Designing a minibinder against the phosphatase NudJ

The surface this binder covers on NudJ, a phosphatase from Pseudomonadota, runs along a helix and onto neighbouring strands and loops, mixing hydrophobic and charged side chains. All structures and effects described here are computed, not measured.

Target sequence: MERSWKPNVTVASVVERDGRFLMVEEHTADGLRFNQPAGHVEFGESLVDAAVRETLEETAHGFVPEYLVGIYQWTVPGSKLTYLRFAFGGAVGDEQPGRTLDDGIVRAVWLTPEELRACRERHRSPLVLQVVEDWIAGRRYGLELIRHHPV

Starting binder: QYDYDDDDEYDRALAAQVRENGGYSPDADQLRRYRARRAREGSSANRARALYRALLRFARASKDPAFRDALLRYLERFARRYPGLQ

At the outset, the binder's third and fourth helices make the contacts. Each mutant is made from, and compared with, the best design so far, called the template. Edited residues always belong to the binder.

1. Does the mutant with Asp8 to Ser and Arg81 to Tyr gain or lose affinity? It is predicted to lose affinity. Asp8 has no steady contact, but Arg81 forms a salt bridge with the target's Asp49 that neutral tyrosine cannot keep. The mutant cannot be placed reliably, so this explanation is an inference.

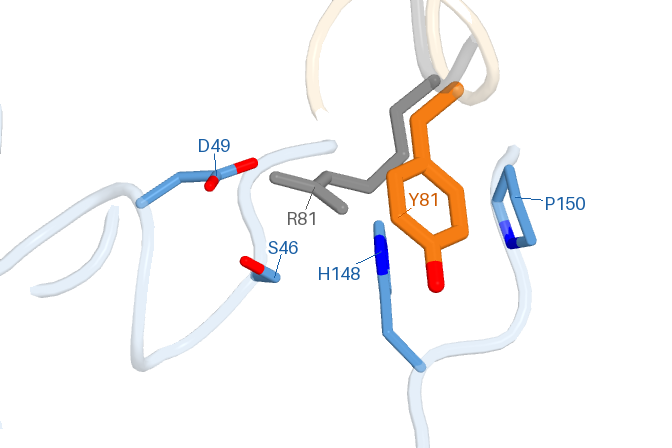
Arg81 to Tyr near the target's Ser46, Asp49, His148 and Pro150, with the old side chain gray, the new one orange and target residues blue. Throughout, dashed lines are the polar contacts of just the one model drawn; some don't hold up in repeat predictions, and the text doesn't count them.

2. How would you characterise the effect of Asp3 to Ser? Neutral: predicted binding is essentially unaltered. Neither side chain at this loop position holds onto the target, although the pose shifts and the binder's Leu14 meets the target's Leu81.

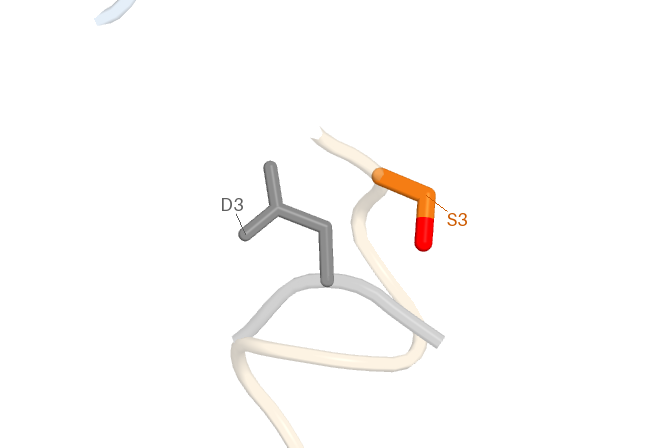
Asp3 to Ser, with the old binder laid onto the new pose and no target residue close enough to draw.

3. Is Asp3 to Asn a help, a hindrance or neither? Neither, by the prediction. Asparagine also finds no lasting partner, so this charge seems dispensable. A shift brings the binder's Glu41 near the like-charged Glu42 of the target.

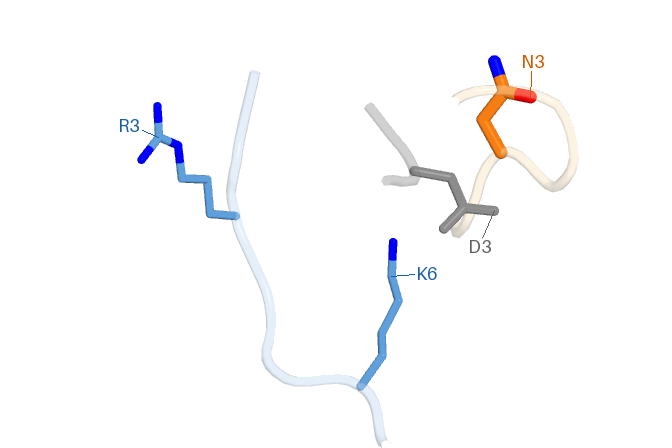
Asp3 to Asn near the target's Arg3 and Lys6.

4. Does Asp8 to Ser alone improve recognition? No; predicted recognition is about the same. This first-helix position stays out of steady contact, while the binder's Pro26 and Asp27 move against the target's Leu81, His40 and Tyr83. That points to Arg81 to Tyr as the cause of the first mutant's loss.

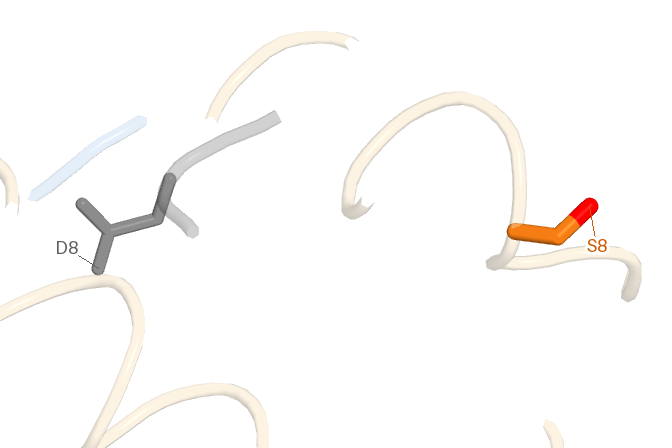
Asp8 to Ser, with the old binder laid onto the new pose and no target residue within drawing range.

5. Would a mutant with Phe67 to Trp and Ala70 to Gly beat the template? Probably not; they are predicted to be even. Phe67, in the fourth helix, rests on the target's Val64, Val92 and Gly93. Tryptophan keeps these, reaches Ala91 and hydrogen-bonds to the Gly62 backbone, but glycine gives up most of alanine's contact with Val64. Gain and loss may cancel.

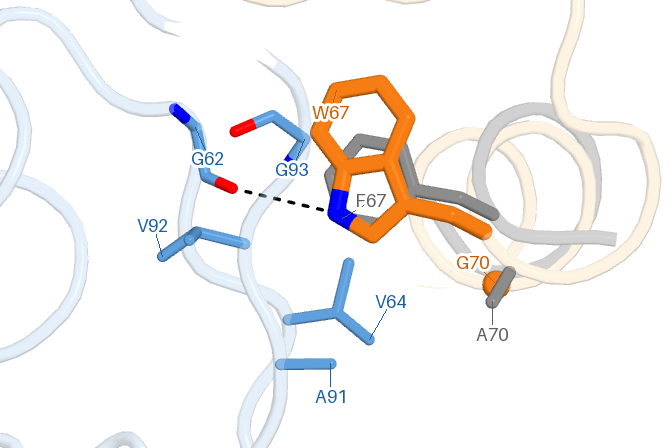
Phe67 to Trp and Ala70 to Gly beside the target's Gly62, Val64, Ala91, Val92 and Gly93.

6. What is the net effect of Asp7 to Asn with Tyr74 to Val? A large loss in predicted binding, with no trustworthy pose. Asp7 has no steady partner, whereas Tyr74 lies against the target's Val52 and hydrogen-bonds to its Asp49. Short valine, lacking a hydroxyl, is the likelier cause, though it is not tested alone.

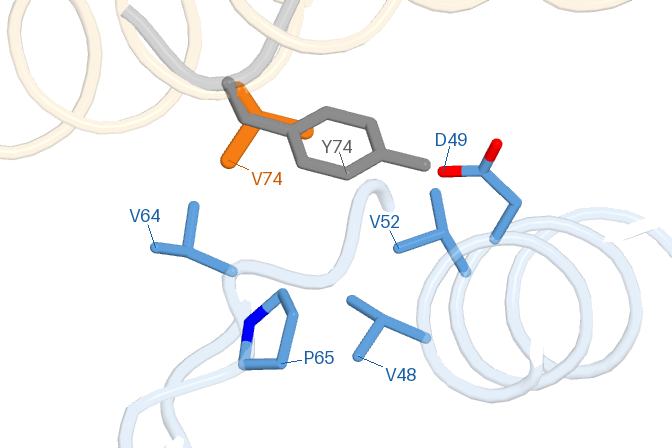
Tyr74 to Val near the target's Val48, Asp49, Val52, Val64 and Pro65.

7. Does Asp27 to Glu gain or lose affinity? Neither; predicted affinity hardly changes. In the template, this second-helix aspartate makes no steady contact. The longer glutamate reaches the target's Leu81 in a shifted pose, but a greasy side chain offers an acid little.

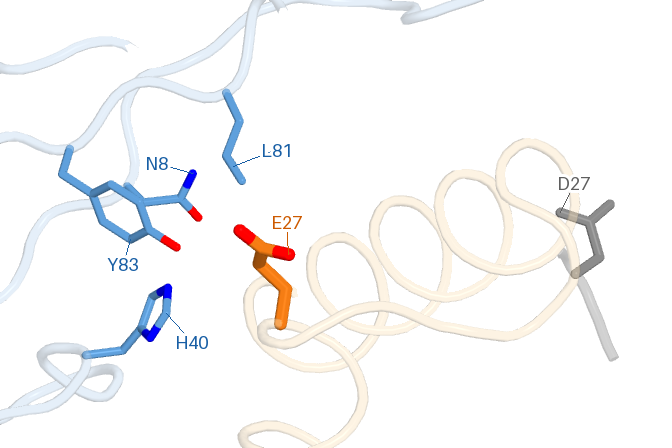
Asp27 to Glu near the target's Asn8, His40, Leu81 and Tyr83, with the old binder laid onto the new pose.

8. How does Phe67 to Leu affect binding? Very unfavourably: predicted binding suffers greatly, and no dependable pose emerges. Since tryptophan is tolerated, at least alongside Gly70, the patch formed by the target's Val64, Val92 and Gly93 seems to need a broad aromatic face.

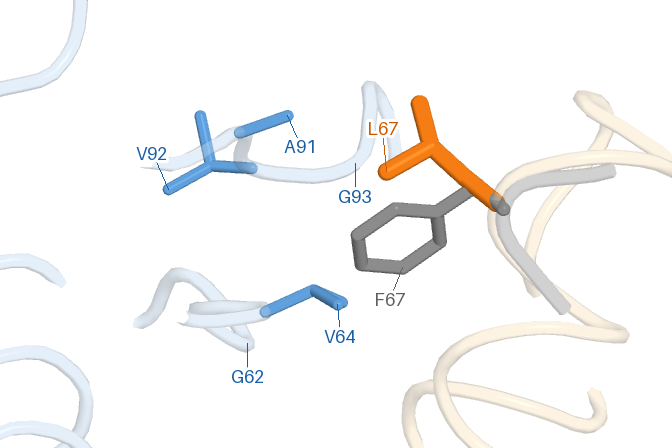
Phe67 to Leu beside the target's Gly62, Val64, Ala91, Val92 and Gly93.

9. What is your verdict on Phe58 to Ser? A predicted help. This third-helix phenylalanine lies across the target's His61, Gly62, Gly93, Asp94 and Gln96, whereas serine only grazes Gly62 and Gln96. Removing a bulky ring from this rather polar spot may let the binder settle: its Ala54 backbone now hydrogen-bonds to Gln96, and its Phe67 reaches the target's Ala91. This mutant becomes the template.

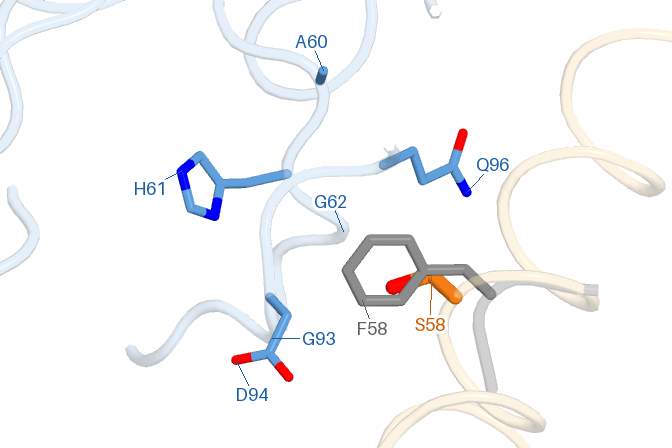
Phe58 to Ser near the target's Ala60, His61, Gly62, Gly93, Asp94 and Gln96.

10. Do Gln30 to Tyr and Phe78 to Arg improve recognition? No; predicted recognition stays level. Where glutamine had no steady partner, tyrosine meets the target's Gly39 and His40 and hydrogen-bonds to its Glu54. Arginine keeps phenylalanine's contact with the target's Asp49 and adds a salt bridge. The contacts do not explain the lack of gain, and the template stays.

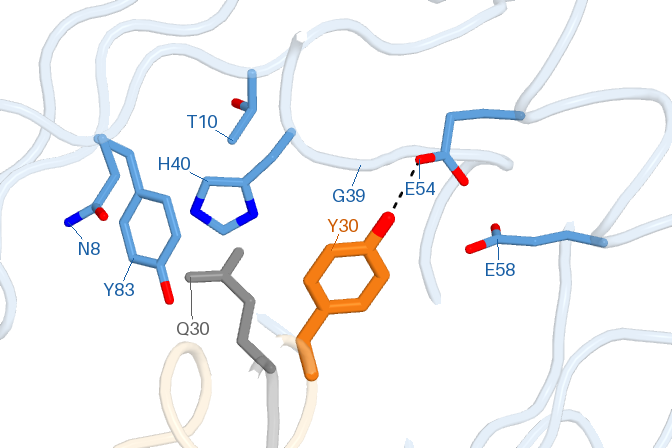
Gln30 to Tyr near the target's Asn8, Thr10, Gly39, His40, Glu54, Glu58 and Tyr83.

11. Would Leu55 to Tyr beat the template? Probably not; it is predicted to fall far short. Leu55, in the third helix, nestles against the target's Val52 and Leu56. Tyrosine keeps both and hydrogen-bonds to the target's Arg53 backbone, but the pose shifts. The ring may fit poorly between the helices.

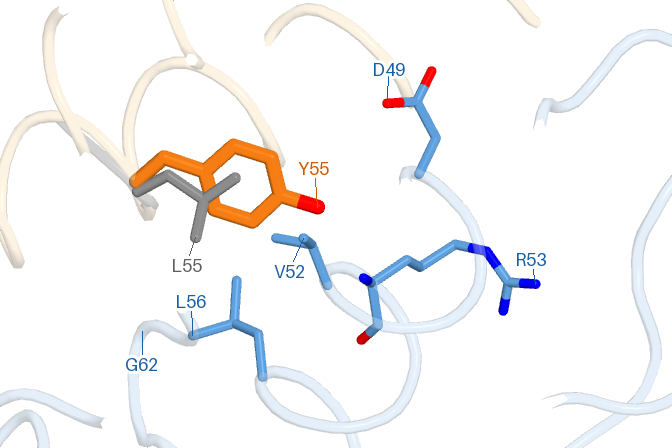
Leu55 to Tyr beside the target's Asp49, Val52, Arg53, Leu56 and Gly62.

12. What is the net effect of Asp27 to Glu with Leu55 to Val? A predicted loss in binding. Position 27 has no steady contact before or after. Valine only brushes the target's Val52 and Leu56, and the binder's Ala54 loses its hydrogen bond to the target's Gln96. As Glu27 was neutral on the earlier template, valine is probably too short.

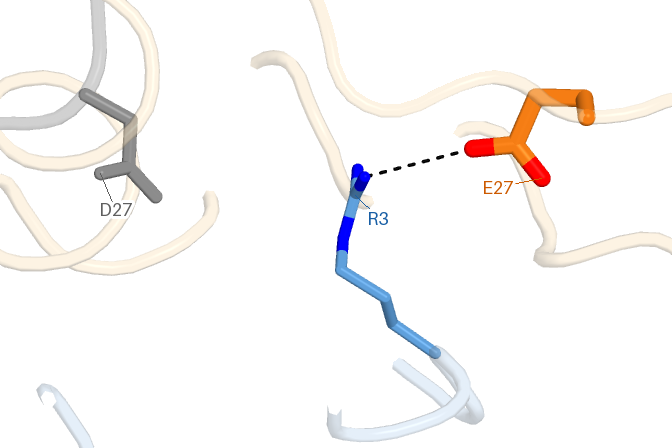
Asp27 to Glu near the target's Arg3, with the old binder laid onto the new pose.

13. Does the mutant with Arg40 to Tyr and Leu55 to Phe gain or lose affinity? It is predicted to lose a great deal, and its placement is uncertain. Arg40 has no steady contact in this template, while Leu55 sits on the target's Val52 and Leu56. The edits are not separated, but the result fits a site suited to leucine's size and shape.

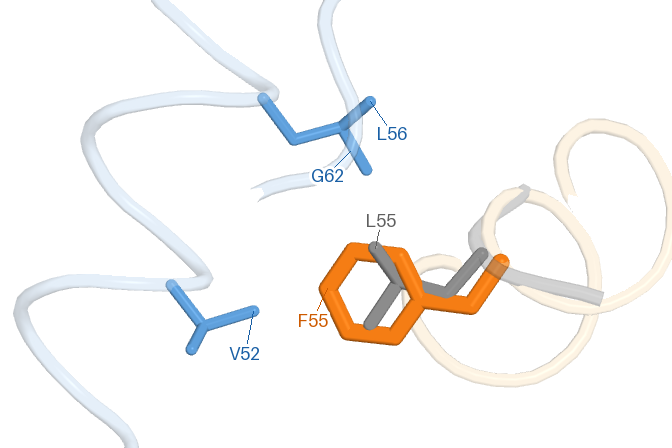
Leu55 to Phe beside the target's Val52, Leu56 and Gly62.

14. How would you characterise Tyr24 to Asp with Phe78 to Tyr? Favourable: predicted binding improves. Loop position 24 remains without a steady partner, and Tyr78 leans on the target's Asp49 as phenylalanine did. In the shifted pose, the binder's Tyr10 meets the target's Glu42 and Phe43, and its Pro26 meets the target's Asn8. Local contacts do not explain the gain or single out either edit. Both enter the template.

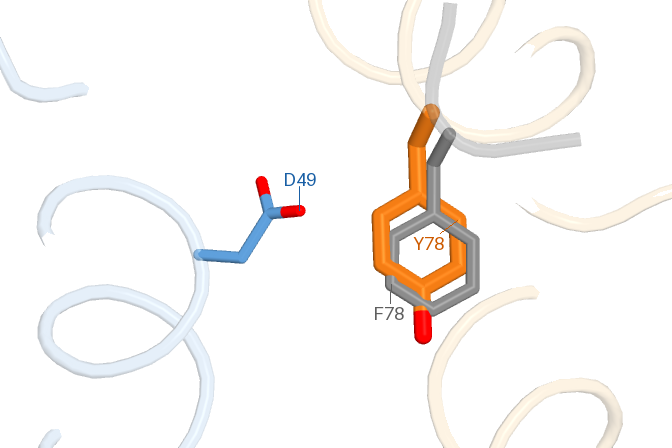
Phe78 to Tyr beside the target's Asp49.

15. Are Arg37 to Lys and Phe67 to Leu together a help or a hindrance? A large predicted hindrance. Lysine keeps arginine's salt bridges to the target's Glu42 and Glu57 but loses its packing against Arg53. Leucine touches the same target residues as phenylalanine, so contacts alone reveal little. Its earlier result suggests that the missing ring matters again.

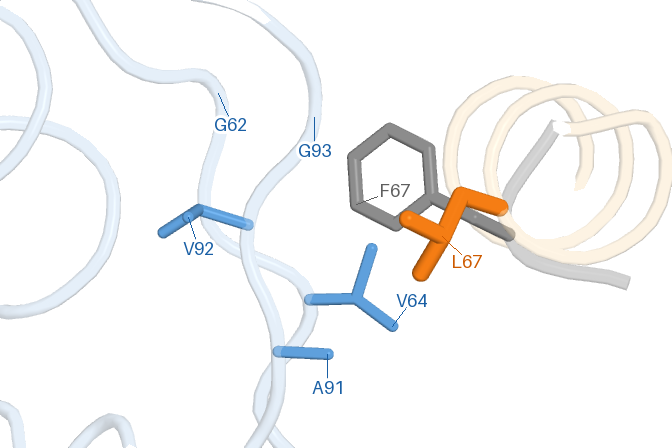
Phe67 to Leu near the target's Gly62, Val64, Ala91, Val92 and Gly93.

16. Do Asp3 to Gly and Pro26 to Phe improve recognition? Yes, predicted recognition improves. Position 3 still has no steady contact. Pro26, in the second helix, touched the target's Asn8 and Leu81; phenylalanine instead settles among Thr10, Ala38, Gly39, His40, Tyr83 and Arg124. The binder's Asp27 gains a hydrogen bond to His40, though its Arg37 loses the bridge to Glu57. Burying the ring plausibly drives the gain, but neither edit is isolated. Both join the template.

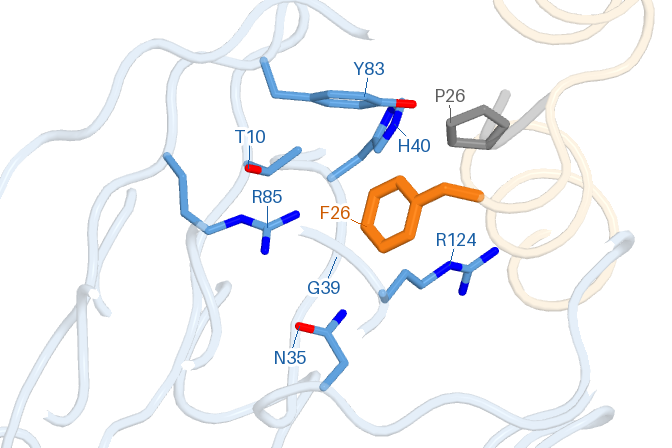
Pro26 to Phe among the target's Thr10, Asn35, Gly39, His40, Tyr83, Arg85 and Arg124, with the old binder laid onto the new pose.

17. Would Glu41 to Tyr with Arg57 to Ala beat the template? Probably not; the prediction is a draw. The edits remove like-charge pairings with the target's Glu57 and Arg99, respectively, and the new side chains only skim its Arg99 and Gln96. Any relief may be offset as the binder's Arg40 loses a salt bridge to Glu57 and its Phe26 leaves the target's Thr10.

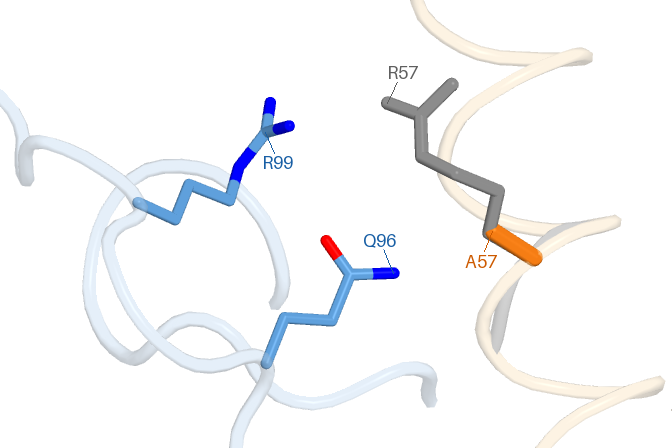
Arg57 to Ala near the target's Gln96 and Arg99.

18. What is the net effect of Glu41 to Tyr with Ala48 to Ile? A predicted loss in binding. Tyrosine again trades repulsion for a faint touch on the target's Arg99, and position 48 has no steady contact either way. The binder's Phe26 slips from the target's Thr10 and Gly39, and its Asp27 loses the bond to His40. Isoleucine may disturb the binder's own packing, but that is conjecture.

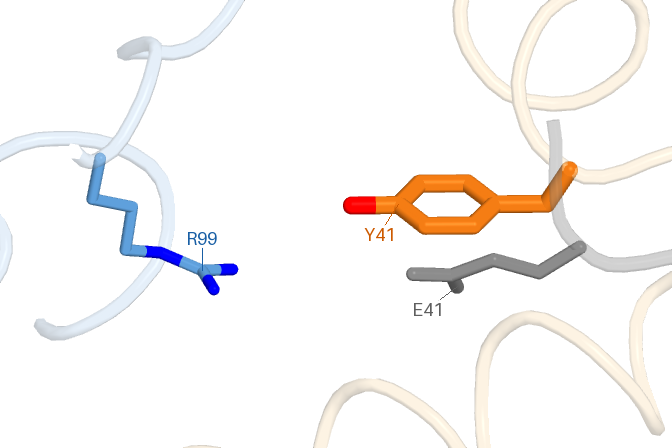
Glu41 to Tyr near the target's Arg99.

The best design is mutant 16, carrying Asp3 to Gly, Tyr24 to Asp, Pro26 to Phe, Phe58 to Ser and Phe78 to Tyr. It is predicted to bind far better than the start, with a confidently modelled interface.

Final binder: QYGYDDDDEYDRALAAQVRENGGDSFDADQLRRYRARRAREGSSANRARALYRALLRSARASKDPAFRDALLRYLERYARRYPGLQ

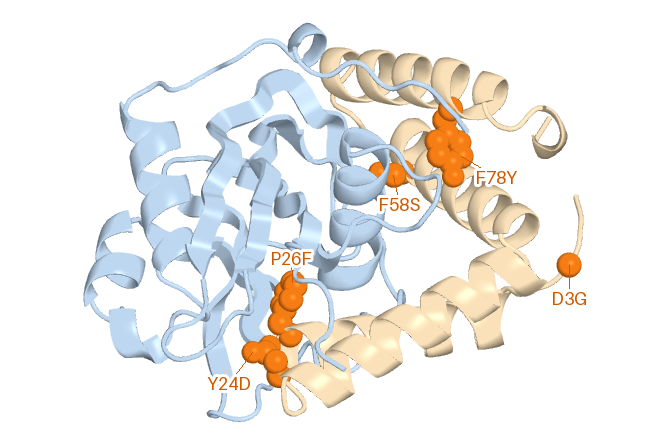
The final complex, with the target pale blue, the binder pale orange and side chains that differ from the start as orange spheres.

What does NudJ want from a binder? The predictions favor an aromatic ring at binder position 67, over the target's Val64 and Val92, and leucine at 55, against its Val52 and Leu56. They support keeping the binder's Tyr74 and Arg81 as polar partners for the target's Asp49, and small Ser58 near its Gln96. They also appear to favor Phe26 beside the target's His40 and Tyr83. Along the second helix, the binder's Arg32, Arg33, Arg37 and Arg40 form modelled salt bridges with the target's Asp103, Glu26, Glu42 and Glu57, though none is tested alone.

The predictions argue against leucine at 67, rings or valine at 55, valine at 74, tyrosine at 81 and phenylalanine at 58. Extra contacts do not by themselves raise predicted affinity; fit appears to matter more.